The target is a DUF6514 family protein from Fournierella sp., possibly a single domain of it: MKQGKIALPGQMWQYEAVEERVTRPDLGEYATWGLRVRTAEGNVILHDVSVERHFVEQLAGLLNDQQLEPVHLEEMVNEFMSYPEELEKALAKAQAEKI

The starting binder is a nanobody of 126 residues: QVQLVESGGGLVQAGGSLRLSCAASGRTFSTYNMGWFRQAQGKEREFVATITWIGGSTYYTNSVKGRFTISRDDATNTVYLQMNSLKPEDTAIYYCAADRGFYSRRLFEPGGYDYWGQGTQVTVSS

Residues are numbered sequentially along each chain, without an antibody numbering scheme. All structures and outcomes here come from computed models of the interface, and none is measured.

In the starting design, CDR2 gathers around target E52: binder T52 and S57 hydrogen-bond to it, I54 packs against it and target F55, and Y59 rests on target V51. Framework residues F47, T61, N62 and K65 meet target D26 and L27. In CDR3, R100 forms a salt bridge with target E85, F102 lies against target F55, M81, P84, L87 and E88, and Y103 against target V49 and M81. Binder S104 touches target S50 and V51, R105 bonds to the backbone of target D48, and F108 covers target R24, L27 and Y30.

This design is the first baseline. Each mutation is made on the binder, and each mutant is compared with the baseline, the best design so far.

Problem: What do S57V, Y59G and S104E do together?

Solution: They give a predicted loss, with no reliable pose. Valine cannot make the side-chain bond of S57 to target E52, and glycine lacks the ring that covered target V51. Either could matter, as could the added charge. The baseline stays.

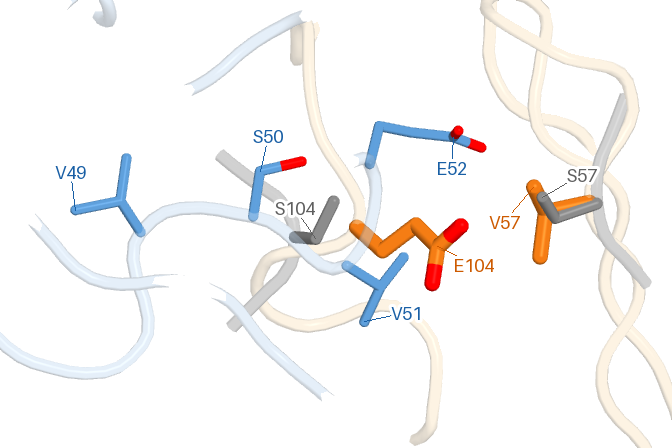
S104E and S57V laid onto the baseline pose near target V49, S50, V51 and E52, with old side chains gray, new ones orange and target residues blue. Dashes in these pictures mark polar contacts in a single prediction; some don't hold up in repeat predictions, and the text doesn't count them.

Problem: How does a mutant with S57Y and R105T fare?

Solution: Predicted affinity falls sharply, and the mutant is dropped. The old residues bonded to target E52 and the D48 backbone. The model cannot place the mutant confidently, so the fate of those bonds is unknown.

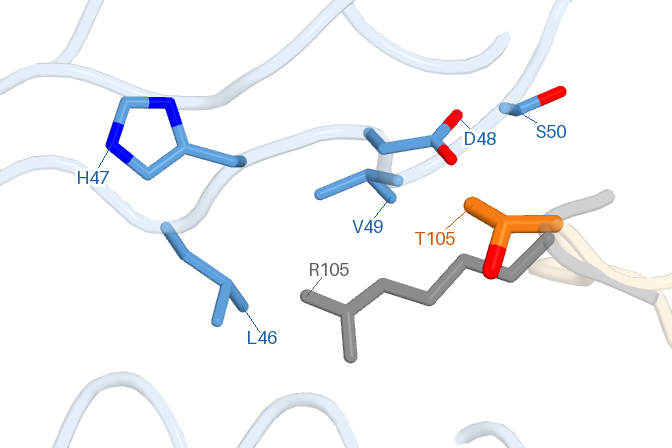
R105T overlaid on the baseline pose, beside target residues L46 to S50.

Problem: What follows from F102W and Y103Q in CDR3?

Solution: Predicted affinity holds about level, so the baseline remains. Tryptophan keeps the phenylalanine's contacts except target E88. Glutamine trades packing on target V49 and M81 for a hydrogen bond to the M81 backbone, which suggests that position 103 can do without a ring.

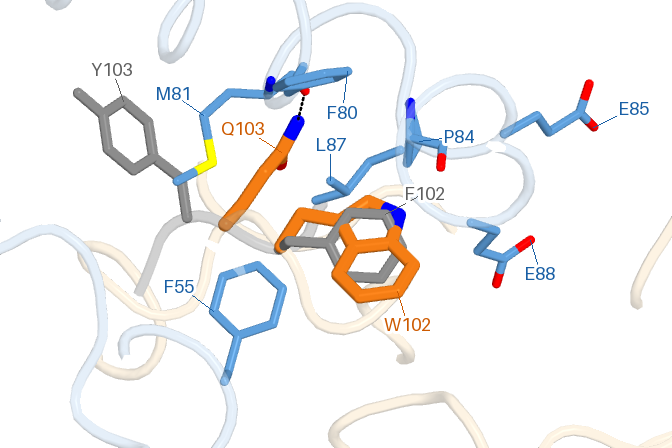
F102W and Y103Q with target F55, M81, P84 and L87.

Problem: What is the effect of R100N with S104A?

Solution: The mutant is less likely to bind, by the model, and is set aside with its pose uncertain. Neutral asparagine cannot reproduce the salt bridge to target E85, while alanine removes a hydroxyl near target S50 and V51. Their effects cannot be separated.

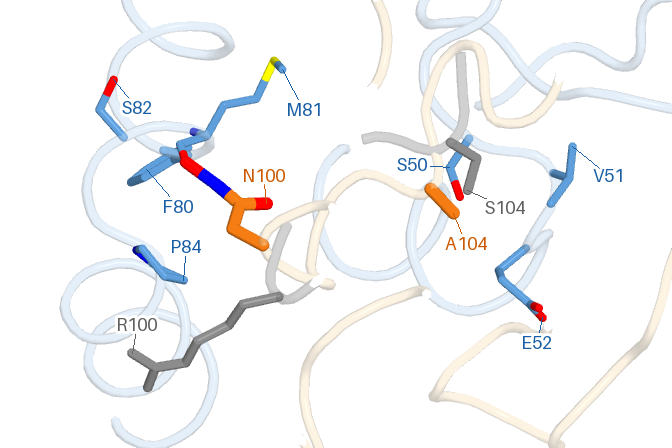
S104A and R100N near target S50, V51, M81 and P84.

Problem: Suppose two aromatics change, through Y59L and F108K. What happens?

Solution: A predicted loss follows, without a dependable pose. The rings lay on target V51 and on target R24, L27 and Y30. Lysine would bring positive charge to a largely nonpolar patch beside an arginine, plausibly a poor match. Neither mutation is kept.

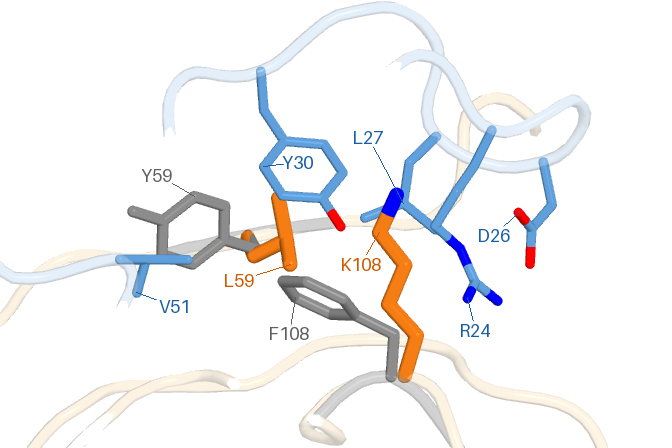
F108K and Y59L placed on the baseline pose, with target R24, L27, Y30 and V51.

Problem: What comes of combining G55S, F102G and R105S?

Solution: Predicted affinity rises, and all three enter the baseline. In CDR2, S55 bonds to target E52 through side chain and backbone, and I54 adds a backbone bond to it. Binder S105 bonds to target D48, and S104 to target T32. G102 gives up the ring's broad packing and only grazes target V49 and M81. The new polar contacts may outweigh that sacrifice, though no single mutation can be credited.

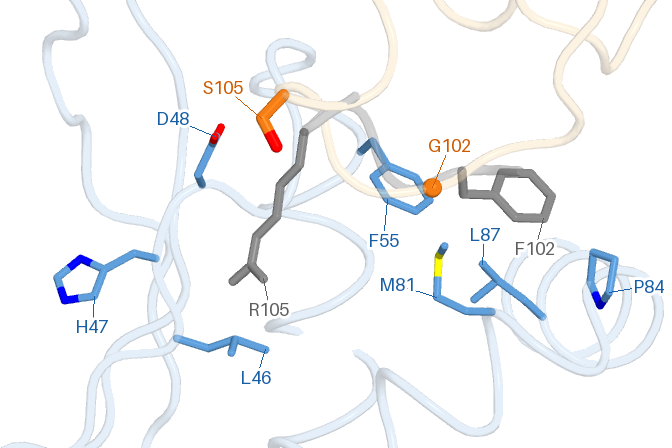
F102G and R105S with target D48, F55, M81, P84 and L87.

Problem: How do T31Y, G102I and F108Y compare with this baseline?

Solution: The result is a predicted loss, and none is kept. Y31 in CDR1 newly reaches target E85 and E88, I102 packs on target F55 and L87, and Y108 trades target R24 for V51. However, the backbone bonds from binder I54 and S55 to target E52 disappear. The added packing apparently fails to compensate.

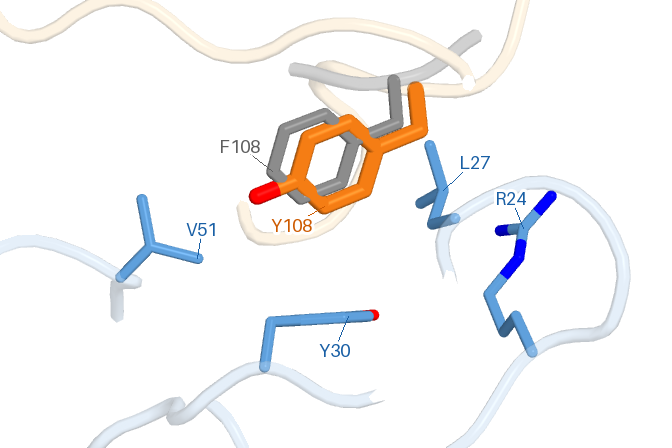
F108Y among target R24, L27, Y30 and V51.

Problem: What happens with R100Y and F108L?

Solution: The predicted loss is large, leaving no trustworthy pose and the baseline unchanged. R100 only brushes target P84 in this baseline, whereas F108 covers target R24, L27 and Y30. Losing that flat ring may be costly, although a clash from the tyrosine is also possible.

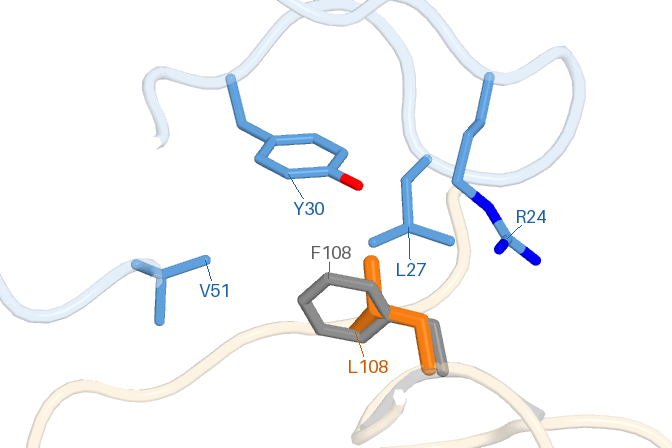
F108L superposed on the baseline pose, with target R24, L27, Y30 and V51.

Problem: Where do S55K and L107I leave the design?

Solution: There is essentially no predicted change, and the baseline stands. K55 packs on target E52 and H54 in place of the serine's bonds. Binder I54 also loses its bond to target E52, but S57 gains one, perhaps offsetting the cost. Position 107 just skims target V51 either way.

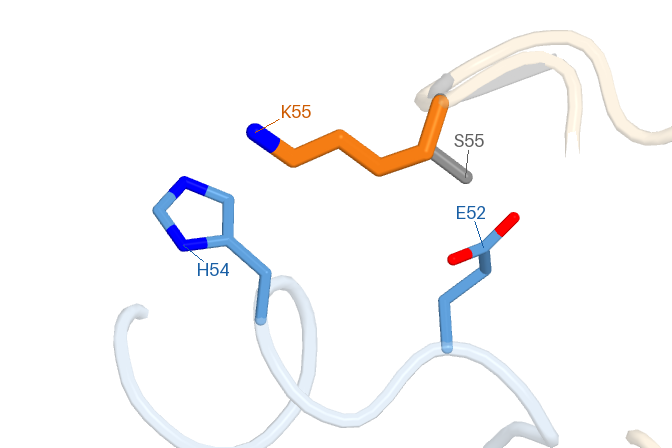
S55K beside target E52 and H54, with the old binder laid onto the new pose.

Problem: What do S55R, G102F and Y103L bring?

Solution: Predicted affinity drops steeply, so they are discarded. The mutant lacks the serine that bonded to target E52 and the tyrosine that lay on target V49, and it restores bulk at 102. With the pose unresolved, the cause is unclear.

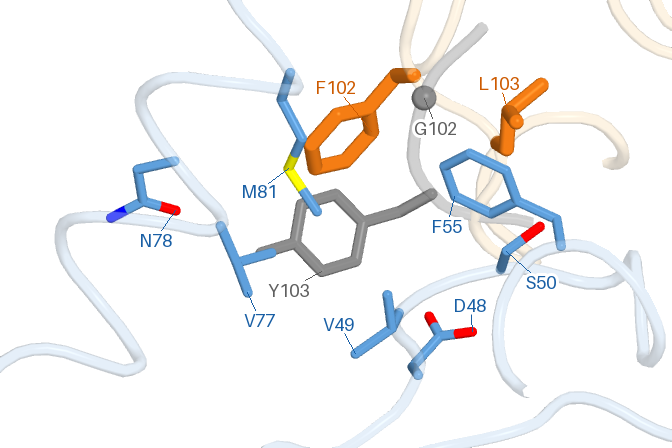
Y103L and G102F near target V49, F55, V77 and M81.

Problem: How does the model respond to T52K and S105R?

Solution: It finds the mutant much less likely to bind and offers no firm pose. Binder T52 and S105 bonded to target E52 and D48. Positive charges might seem natural partners for these acids, but long side chains may not fit where short hydroxyls did. The baseline is retained.

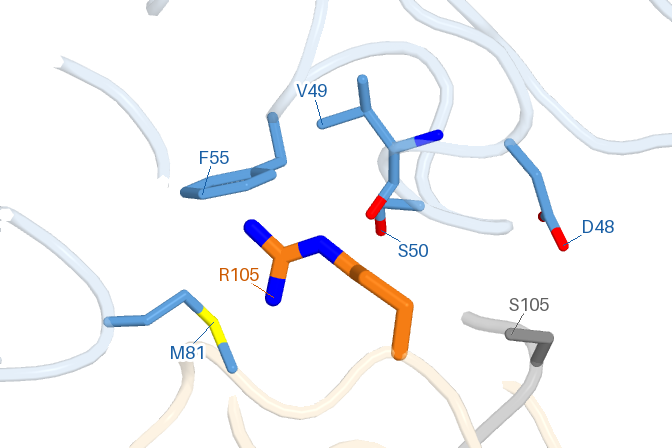
S105R set onto the baseline pose, near target D48, V49, S50, F55 and M81.

Problem: What is the outcome of S55G with F108W?

Solution: Predicted affinity falls, and the pair is dropped. W108 keeps the old ring's partners, adds target V51 and bonds to target Y30. Meanwhile G55 and its neighbor I54 both let go of target E52, so the loosened CDR2 is the likelier cause.

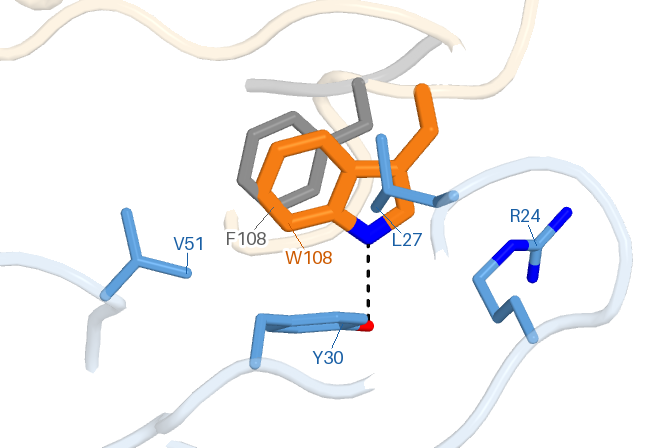
F108W against target R24, L27, Y30 and V51.

Problem: What results from Y103V and F108L?

Solution: This is a predicted loss, with no convincing pose, and the baseline holds. Aliphatic side chains replace the rings on target V49 and on target R24, L27 and Y30. F108L has now appeared in two losses, which casts suspicion on it without isolating it.

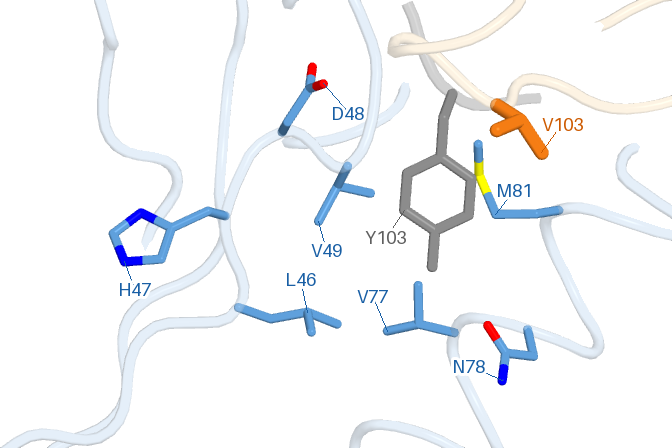
Y103V near target D48, V49, V77 and M81.

Problem: What changes with S30T and Y103A?

Solution: The pair gives a predicted gain and joins the baseline. Position 30 in CDR1 makes no lasting contact before or after. A103 gives up packing on target V49, touches target E52, and bonds through its backbone to target S50 and V51. Binder G102 now pairs with the backbone of target M81, although I54 loses target E52 and S104 its bond to target T32. Removing the ring probably lets the CDR3 main chain settle closer.

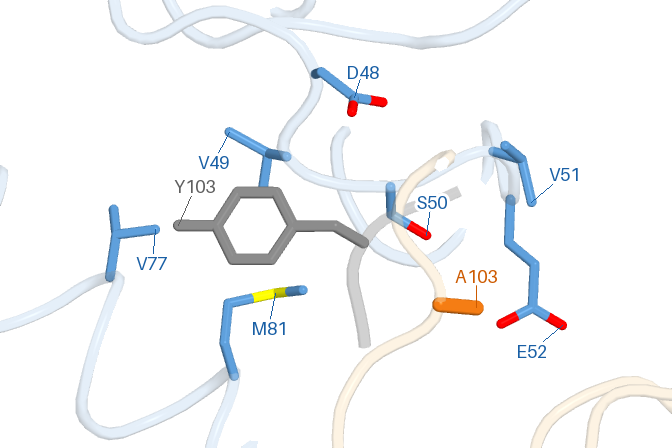
Y103A with target V49, S50, V51, E52 and M81.

Problem: How do S55G, G102F and A103I fare together?

Solution: They bring a large predicted loss and are rejected. F102 packs on target V49, V77 and M81, but I103 hardly reaches target V49, and the backbone bonds at both positions are gone. G55 also loses the serine's bonds to target E52. Nonpolar bulk seems a poor exchange for these hydrogen bonds.

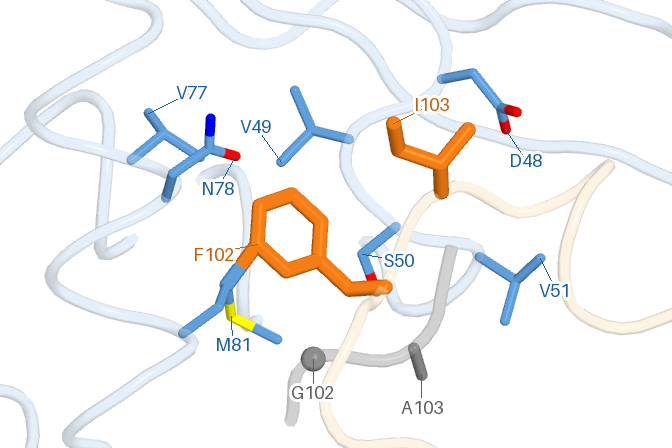
G102F and A103I near target V49, S50, V51, V77 and M81.

Problem: What do D99T and S104L do in CDR3?

Solution: Predicted affinity barely moves, and the baseline carries on. Position 99 has no stable target contact in either form. Where serine made only glancing contacts, L104 packs on target Y30, T32 and V51 and bonds through its backbone to target D48. Bonds from G102 to target M81 and A103 to target S50 vanish, perhaps cancelling the benefit.

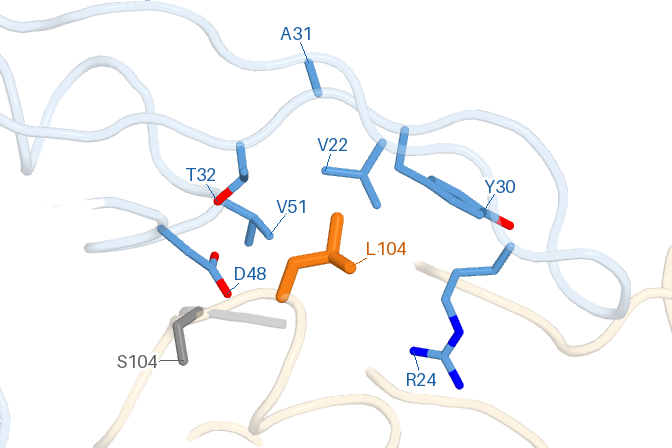
S104L near target Y30, T32, D48 and V51, with the old binder laid onto the new pose.

Problem: What is the effect of R100Y with A103L?

Solution: By the model, this mutant is far less likely to bind, and it is not kept. The pose shifts. Y100 rests on target P84, losing this baseline's salt bridge to target E85, which binder R27 takes up. L103 packs on target F55, F80, M81 and L87, while the backbone bonds at 102 and 103 are lost. The leucine may pull the loop out of position.

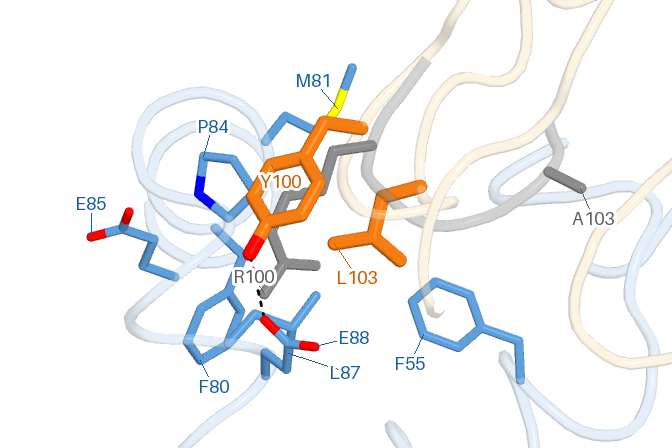
A103L and R100Y near target F55, M81, P84 and E85, with the old binder laid onto the new pose.

Problem: What follows from S57R and E109D?

Solution: The model predicts a gain, and both are carried forward. R57 makes no persistent contact, where serine grazed target E52, and D109 keeps the glutamate's salt bridge to target R24. Elsewhere, G102 gains a backbone bond to target S50 and I54 regains target E52, while W53 and A103 lose some packing. These contacts do not clearly explain the gain.

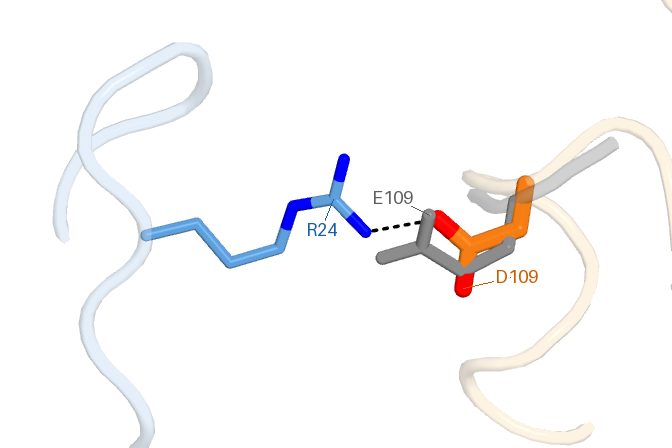
E109D beside target R24.

Problem: How does T52R with F108L turn out?

Solution: Predicted affinity falls heavily, no pose is secure, and the baseline stays. Arginine replaces the compact threonine bonded to target E52, and leucine replaces the ring on target L27, Y30 and V51. Both echo earlier losses, so either may be responsible.

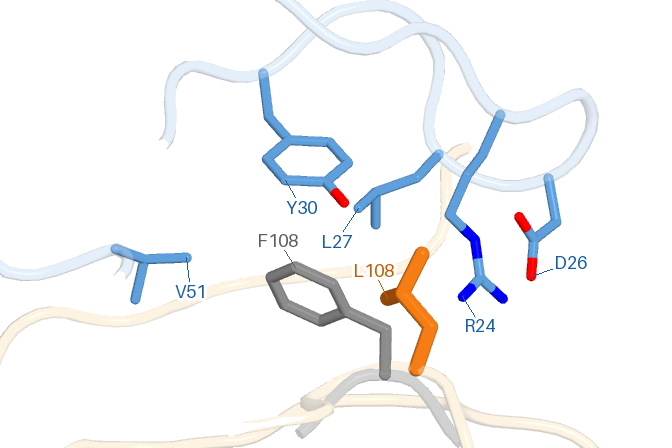
F108L mapped onto the baseline pose, with target R24, D26, L27, Y30 and V51.

The best design carries S30T, G55S, S57R, F102G, Y103A, R105S and E109D. It shows a large predicted gain over the start, with moderate confidence in its modelled interface: QVQLVESGGGLVQAGGSLRLSCAASGRTFTTYNMGWFRQAQGKEREFVATITWISGRTYYTNSVKGRFTISRDDATNTVYLQMNSLKPEDTAIYYCAADRGGASSRLFDPGGYDYWGQGTQVTVSS

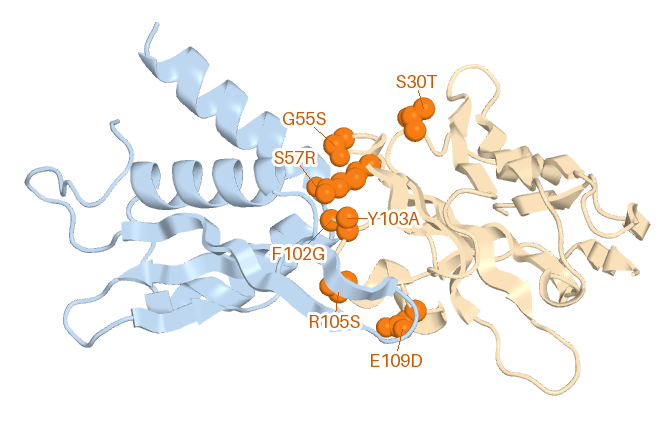
The final complex, with the target pale blue, the binder pale orange and side chains that differ from the start as orange spheres.

For this target, the predictions favor a CDR3 that presents its backbone to target S50, V51 and M81, with glycine at binder position 102 and alanine at 103. They also favor short hydroxyl side chains facing the acids: binder T52 and S55 at target E52, and S105 at target D48. Lysine at 55 and leucine at 104 appear tolerated, without a predicted gain.

Around this core, the favored design keeps F108 on target L27, Y30 and V51, Y59 on target V51, and I54 on target F55. Binder R100 and D109 supply opposite charges for target E85 and R24, and framework F47, T61 and N62 hold target D26 and L27.

The predictions argue against long, positive side chains at binder position 52, restoring bulk at 102 or 103 once the backbone bonds form, and replacing R100 or F108. Since every mutant combines mutations, these preferences are inferences. Across the series, extra packing tends to bring no predicted gain when it costs backbone hydrogen bonds.